# Fitting an antibody to a helical face of tautomerase PptA

The surface this antibody Fv covers is mostly helical, a patch of glutamates and a lysine mixed with nonpolar side chains and bordered by an arginine-bearing loop. It belongs to tautomerase PptA from Eubacteriales, possibly a single domain of it. All structures and binding effects here are model predictions, not experimental findings.

Target sequence: MKLDCQRREIMPHVEIKCFPGRTEEQKQICAEKLTEVVAETLGCRISSVSIAIREIAEEDWKTEVWDREIVPAGENLYKKPGYSYE

Starting design: VH: QVQLTESGPGLVAPSQSLSITCTVSGFPGTISMAHWVRQPPGKGLEWLVVIALLDNKLYNSALKSRLSISKDNSKSQVFLKMNSLQTDDTAMYYCARGLAMEYWGQGTTLTVSS VL: DIELTQSPATLSVTPGDSVSLSCRASQSELTDFHWYQQKSHESPRLLIKYASILHSGIPSRFSGSGSGTDFTLSINSVETEDFGMYFCQQDKLFIATFGGGTKLEIK

Backbone model:
């Protein structure tokens, strides 16, 4: 039996992978705004949200992101990219 | 660097309306998580309202019928309006922003007096 | 509606003393908790966010603890610049509530 019978909270973690070239200030602003949107739309505390930003070199994008994460996501890809590798 | 500056009328008669503006500088892009908070002389802080990035607006339930909030992202401004002012609405009015209200303006004084 | 009860209303101390300020919340579900300082004639400033995380630029003599509905702000070895008002704040899904405040004053 749980001693704290509070509603279980979801724990969103968002990982952004992108090419290099953005400043630390741009990344911080992105993280702040994204945290707000996630907390509001998914209905969780701000403190439950974590945002990581990882830079991936353009030459590695197909193998590290497209092939490993985007294509395999299948039905879990809630927003599709407007590009592809042919 | 982020700065918030409030501007308002200073002195207003009872039954009139308050309009105050918060100007945000040093925060590029769409205004996110902006609050209004007031403090009567010698008293504590009272939260009034927030406007979120997606324009959702949430109000202090006791004051909701008298409050409205809006923003103009192109001017980097947040606006508070409060109707039917009474003498106990006399206070310092602050804007604040951020996920934990990290940034506060210097405040603008409103006196409601005949 | 969230209610926050701060105690004591006033703390009179000598510089060098260590003190604890209490805040009790009526709710804990989907809530976040913060502490603010307000010196005379100044705007509030954030001290502690998410109950226990020290905000950037705040001296390490300040710390926060607690969970659920009971929260504590501790000041280890009070300095003369620390006198003023201390407010707790809780938010639930962007709706915020402040406590009534604790005045920290020189004895």

HC and LC mark the binder's heavy and light chains, each numbered sequentially. Residues without these labels belong to the target. Each variant is built on and compared with the template, the best design so far.

## 1. HC 30 and LC 30

With T to D at HC position 30 and L to D at LC position 30, is the binder predicted to become less sticky?

Result: Yes, far less, with no reliable pose. In the template, HC T30 makes a backbone hydrogen bond to target K33, while LC L30 grazes E9, G43 and R45. Added negative charge may be awkward near an acidic surface, but neither mutation can be singled out.

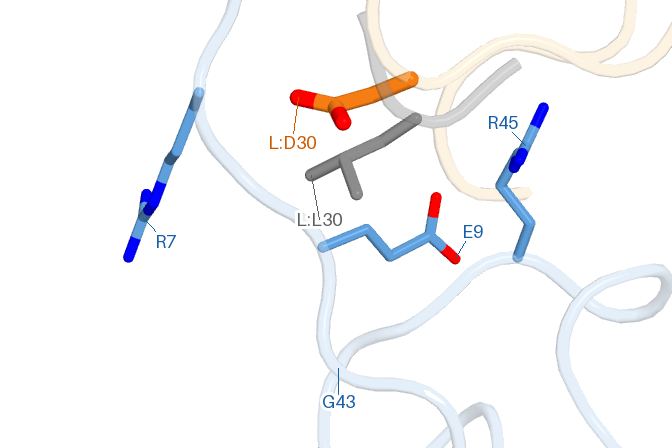
L to D at LC position 30, overlaid on the template's pose near target R7, E9, G43 and R45, with the old side chain gray, the new one orange and target residues blue. Here and below, any dashes link polar atoms that lie close in one sampled model; the description keeps to bonds found in a majority of the models.

## 2. HC 52 and LC 96

Is a variant with A to L at HC position 52 and A to G at LC position 96 predicted to bind worse than the template?

Result: No, they are comparable, so the template stays. HC L52 rests against target E36 and E40, which alanine only brushed; LC position 96 has no steady contact either way. Elsewhere, HC F27 leaves E32, HC P28 loses its hydrogen bond to K33, and HC E102 nears the like-charged E32. Gains and losses may cancel.

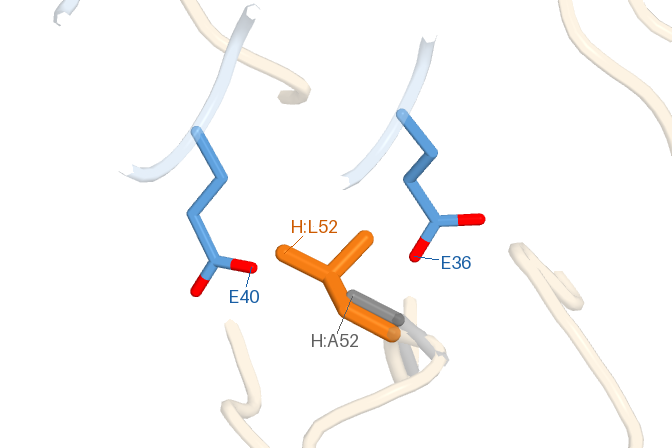
A to L at HC position 52, with target E36 and E40.

## 3. HC 56 and LC 29

Do N to P at HC position 56 and E to Y at LC position 29 bring a predicted gain of affinity?

Result: No, predicted affinity falls sharply, and the placement is uncertain. HC N56 hydrogen bonds to target E40, which proline cannot do. That is a plausible cause, although LC E29, lightly touching R7, changes too.

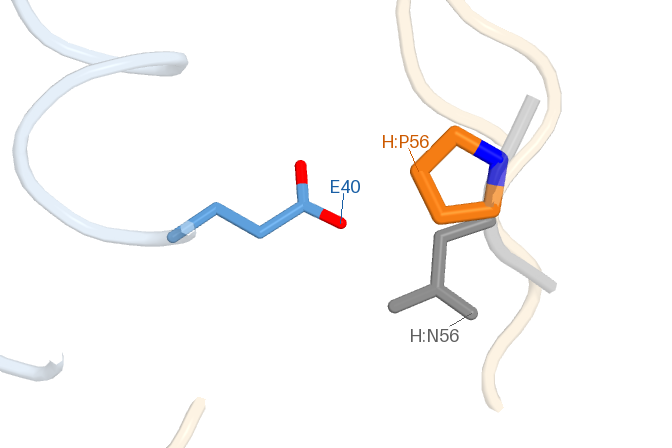
N to P at HC position 56, overlaid on the template's pose near target E40.

## 4. HC 32 and LC 50

Would skipping S to E at HC position 32 with Y to L at LC position 50 mean missing a better predicted binder?

Result: No, predicted binding declines. HC E32 forms a salt bridge with target K33, which serine only skimmed. However, LC L50 keeps only S47 of the tyrosine's partners, losing I46, while HC F27 and HC P28 lose packing along the helix. The new charge pair apparently does not repay these losses.

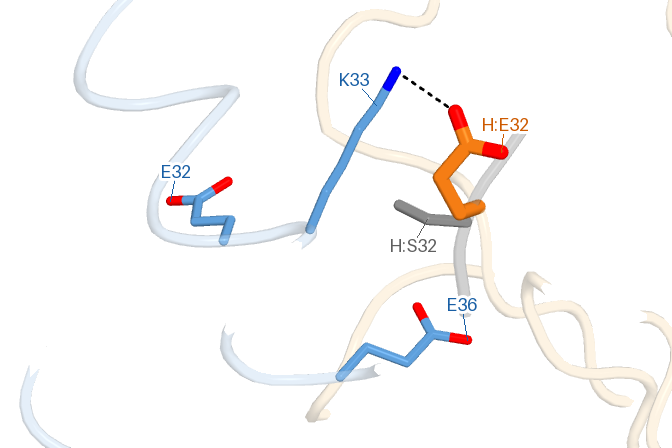
S to E at HC position 32, with target E32, K33 and E36.

## 5. HC 32 and LC 28

Does predicted affinity rise or fall with S to P at HC position 32 and S to G at LC position 28?

Result: It falls steeply, leaving no dependable pose. HC S32 only skims target E32, K33 and E36, and LC S28 has no steady partner, so the contacts do not explain the loss.

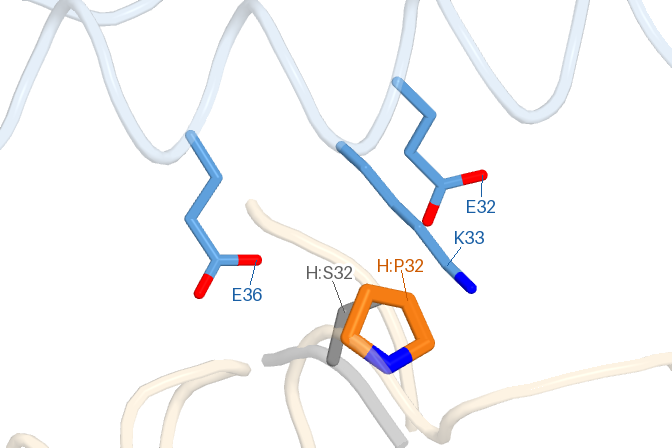
S to P at HC position 32, overlaid on the template's pose near target E32, K33 and E36.

## 6. HC 33 and HC 99

Which way do M to Q at HC position 33 and L to N at HC position 99 push predicted affinity?

Result: Far down, with no settled pose. HC M33 lies against target E36, and HC L99 nestles among E32, T35, E36 and I46. Even glutamates offer nonpolar stems to pack against, and two polar amides probably cover this patch poorly.

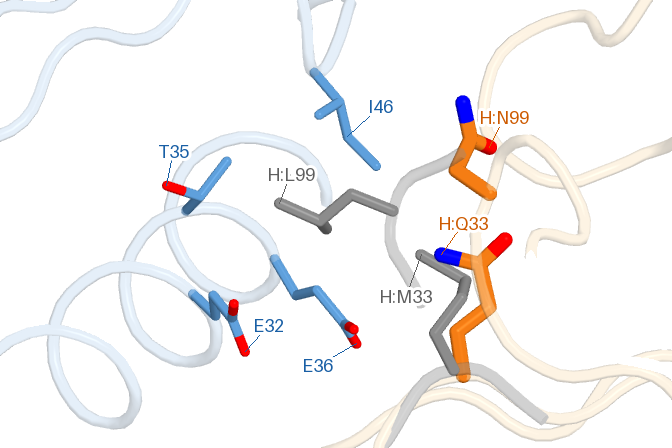
L to N at HC position 99 and M to Q at HC position 33, with target E32, T35, E36 and I46.

## 7. HC 52 and LC 30

With A to L at HC position 52 and L to D at LC position 30, is the binder predicted to become less sticky?

Result: No, stickier, and this variant becomes the template. HC L52 again fills in against target E36 and E40. LC D30 only grazes R45, though its charge may suit that arginine. LC T31 gains a backbone hydrogen bond to R45, LC F94 reaches A39, and HC M33 shifts its packing from E36 to I46. Neither mutation helped with its earlier partner, so the credit belongs to the pair.

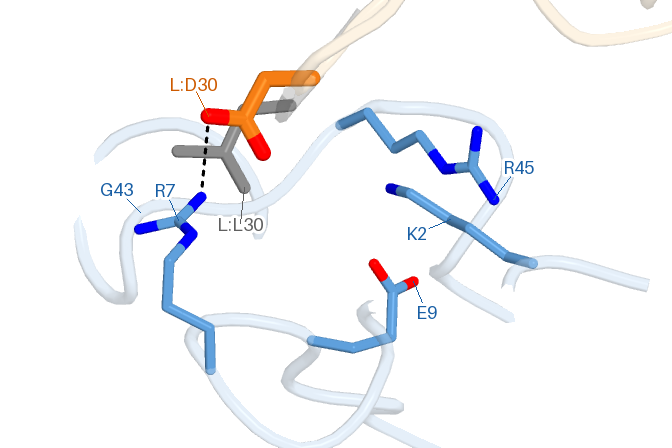
L to D at LC position 30, with target R7, E9, G43 and R45.

## 8. HC 56 and LC 50

Is a variant with N to M at HC position 56 and Y to L at LC position 50 predicted to bind worse than the template?

Result: Yes, much worse, and it cannot be placed reliably. Methionine cannot replace the hydrogen bond from HC N56 to target E40, and leucine offers I46 and S47 less surface than LC Y50 does. Both losses echo earlier variants and may add up.

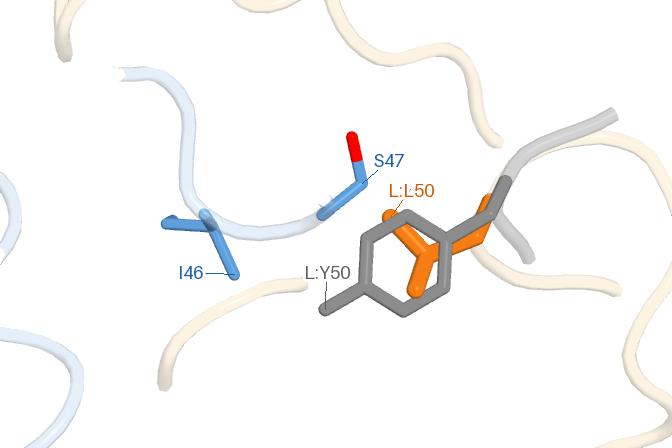
Y to L at LC position 50, with target I46 and S47.

## 9. HC 28 and HC 97

Do P to I at HC position 28 and R to K at HC position 97 bring a predicted gain of affinity?

Result: No, a large predicted loss, without a trustworthy pose. HC P28 sits on target I29 and bonds to K33 through its backbone, while HC R97 forms a salt bridge with E32. Isoleucine stays nonpolar and lysine stays positive, so shape or reach may matter at one or both sites.

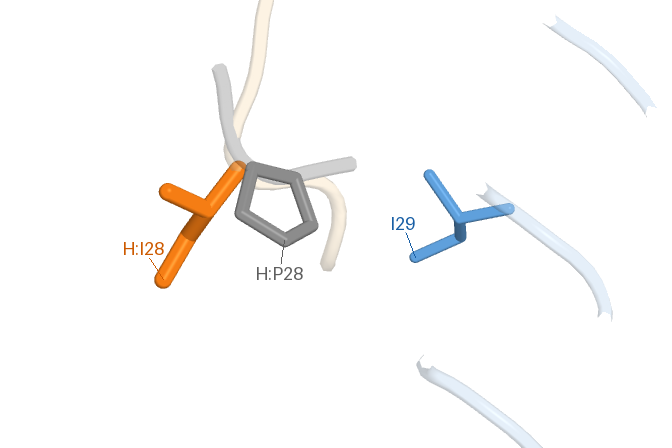
P to I at HC position 28, overlaid on the template's pose near target I29.

## 10. HC 27 and LC 32

Would skipping F to K at HC position 27 with D to H at LC position 32 mean missing a better predicted binder?

Result: No, predicted binding collapses and the pose is unresolved. HC F27 covers target I29, E32 and K33. LC D32 lies against R45 and hydrogen bonds to S47 and the backbone of I46 and S47. Lysine is probably a poor substitute for the ring, and histidine for the compact carboxylate.

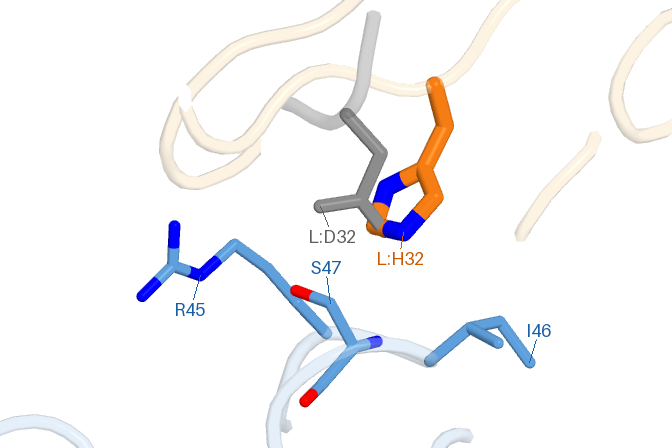
D to H at LC position 32, with target R45, I46 and S47.

## 11. LC 29 and LC 93

Does predicted affinity rise or fall with E to V at LC position 29 and L to Y at LC position 93?

Result: It falls. LC position 29 has no steady contact before or after, while LC Y93 leans on target R45, which leucine only brushed. Across the interface, HC L52 loses E36 and E40, and HC L54 moves from V37 to E40. This rearrangement may outweigh the new contacts.

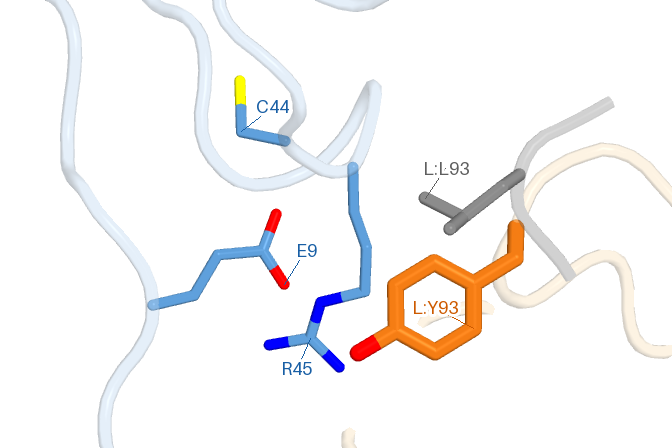
L to Y at LC position 93, with target E9, C44 and R45.

## 12. HC 27 and LC 32

Which way do F to D at HC position 27 and D to N at LC position 32 push predicted affinity?

Result: Sharply down, with no credible pose. Aspartate replaces the HC F27 ring with negative charge beside target E32. Asparagine keeps the size of LC D32 but loses its charge, possibly weakening the bonds to I46 and S47. Either could be responsible.

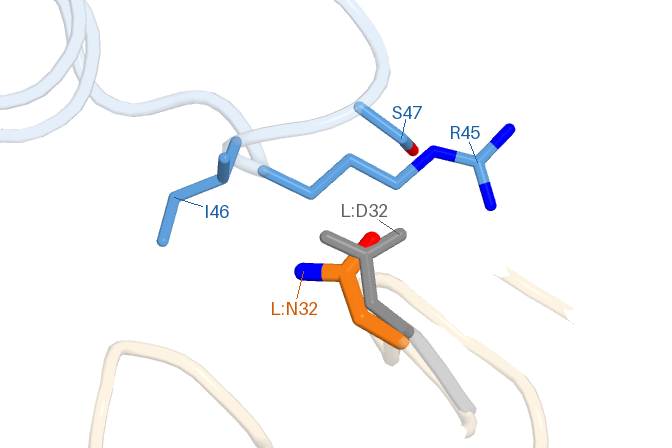
D to N at LC position 32, overlaid on the template's pose near target R45, I46 and S47.

## 13. HC 29 and HC 99

With G to E at HC position 29 and L to Y at HC position 99, is the binder predicted to become less sticky?

Result: Yes, far less, and its position is uncertain. Tyrosine may be too bulky for the niche HC L99 fills between target T35 and I46. Replacing HC G29, which just touches K33, could also strain its loop.

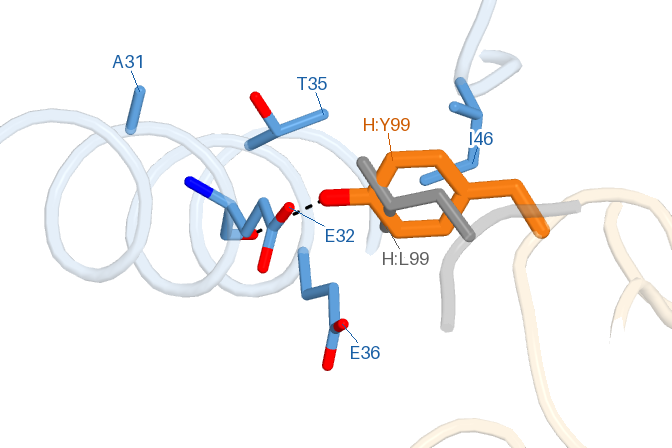
L to Y at HC position 99, with target E32, T35, E36 and I46.

## 14. HC 29 and LC 32

Is a variant with G to S at HC position 29 and D to N at LC position 32 predicted to bind worse than the template?

Result: Yes, far worse, with no firm placement. Every variant replacing LC D32 has now fared badly, suggesting that its carboxylate matters at target I46 and S47. Still, the loss of HC G29 beside K33 may contribute.

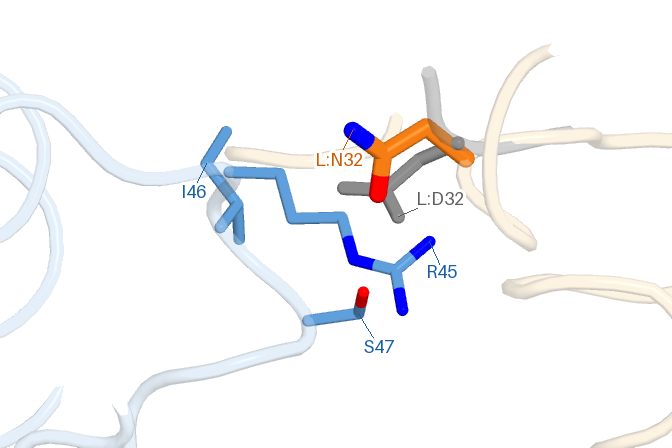
D to N at LC position 32, overlaid on the template's pose near target R45, I46 and S47.

## 15. HC 30 and HC 99

Do T to D at HC position 30 and L to F at HC position 99 bring a predicted gain of affinity?

Result: No, predicted affinity drops heavily and no clear pose emerges. Phenylalanine is nonpolar like HC L99, but its flat ring may fit poorly between target T35 and I46. The change to HC T30, a partner of K33, also featured in an earlier large loss, so the blame is unclear.

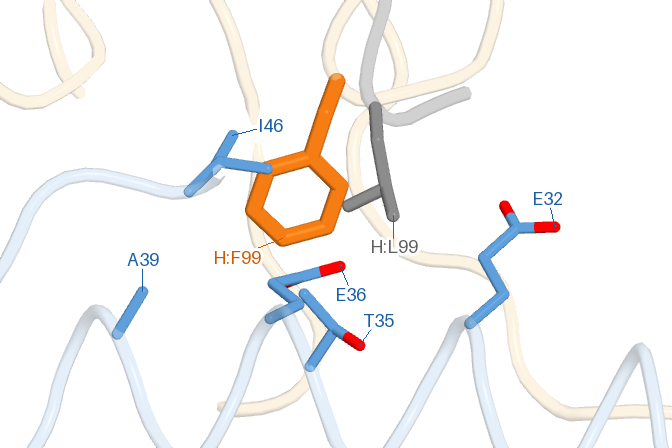
L to F at HC position 99, overlaid on the template's pose near target E32, T35, E36 and I46.

## 16. HC 28 and LC 29

Would skipping P to V at HC position 28 with E to P at LC position 29 mean missing a better predicted binder?

Result: No, predicted binding is far weaker and the pose unreliable. The ring of HC P28 may hold its loop against target I29 and K33 as branched side chains cannot. LC E29 has no steady contact, though proline there could distort the backbone.

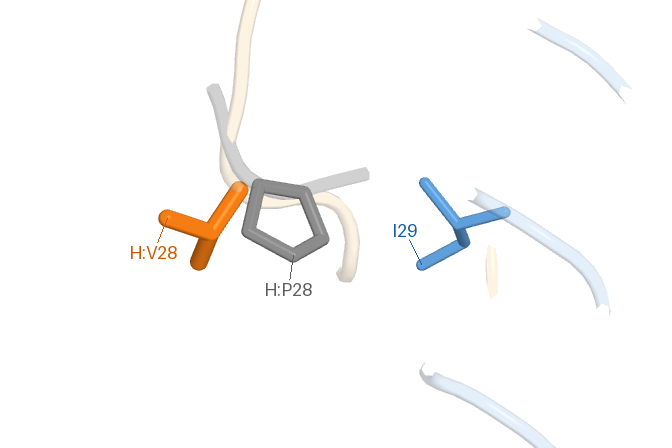
P to V at HC position 28, overlaid on the template's pose near target I29.

## 17. LC 31 and LC 91

Does predicted affinity rise or fall with T to G at LC position 31 and D to M at LC position 91?

Result: It rises, and this variant becomes the template. LC G31 gives up the backbone hydrogen bond to target R45, and LC M91, like the aspartate, only grazes I46. Meanwhile, HC S32 gains a hydrogen bond to E32 and HC M33 regains packing on E36. Removing a charge near nonpolar I46 may help, but the local contacts do not explain the gain.

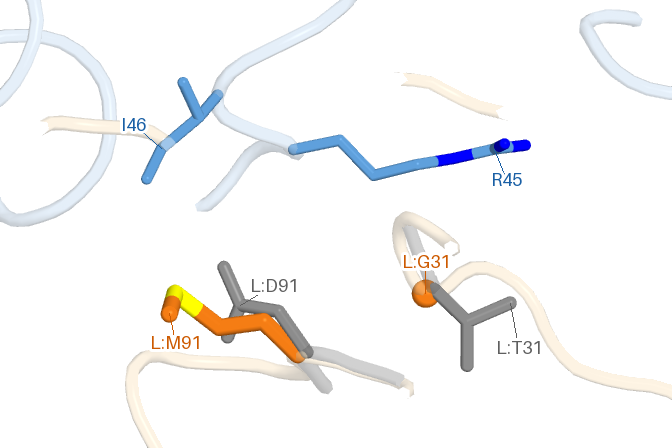
T to G at LC position 31 and D to M at LC position 91, with target R45 and I46.

## 18. HC 32 and LC 93

Which way do S to P at HC position 32 and L to S at LC position 93 push predicted affinity?

Result: Up, and both mutations are kept. HC P32 trades serine's hydrogen bond to target E32 for packing against K33, while LC position 93 has no steady contact either way. HC F27, HC L52 and LC F94 each lose some packing. Proline may steady the loop, but it accompanied a large loss in variant 5, so any benefit seems to depend on the partner mutation or the template.

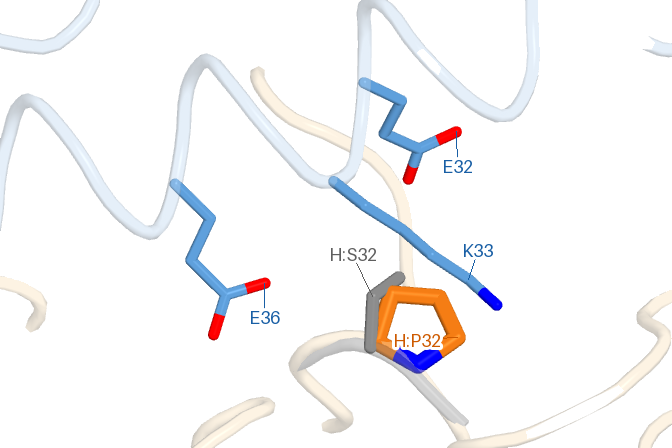
S to P at HC position 32, with target E32, K33 and E36.

## The best design

Variant 18 is the best overall, with a confidently modelled interface and far better predicted binding than the start. It carries HC P32, HC L52, LC D30, LC G31, LC M91 and LC S93. In this model, LC D30 forms a salt bridge with target R7.

Final design: VH: QVQLTESGPGLVAPSQSLSITCTVSGFPGTIPMAHWVRQPPGKGLEWLVVILLLDNKLYNSALKSRLSISKDNSKSQVFLKMNSLQTDDTAMYYCARGLAMEYWGQGTTLTVSS VL: DIELTQSPATLSVTPGDSVSLSCRASQSEDGDFHWYQQKSHESPRLLIKYASILHSGIPSRFSGSGSGTDFTLSINSVETEDFGMYFCQQMKSFIATFGGGTKLEIK

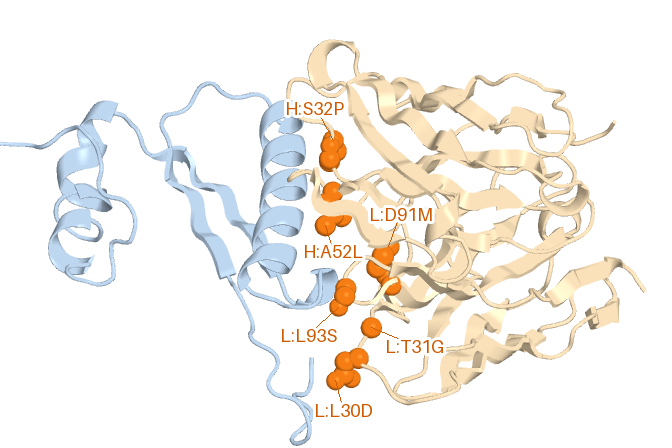
The final complex, with the target pale blue, the binder pale orange and side chains that differ from the start as orange spheres.

## What this target wants

The predictions favor nonpolar cover along the helix: an aromatic HC F27 and compact HC P28 over target I29 and K33, HC M33 on E36, leucines at HC positions 52 to 54 along K33 to E40, and HC L99 between T35 and I46. LC Y50 and LC F94 flank I46 with aromatic rings.

They also favor well-placed polar partners: HC R97 for target E32, HC N56 for E40, LC D32 for I46 and S47, and LC D30 for R7.

They disfavor charge at HC position 27, aspartate at HC position 30, polar or aromatic replacements for HC L99, leucine in place of LC Y50, and replacing HC P28, HC G29, HC N56 or LC D32. Because mutations always come in pairs, these preferences remain inferences. The predicted gains come from changing residues with light or backbone contacts while keeping the main anchors.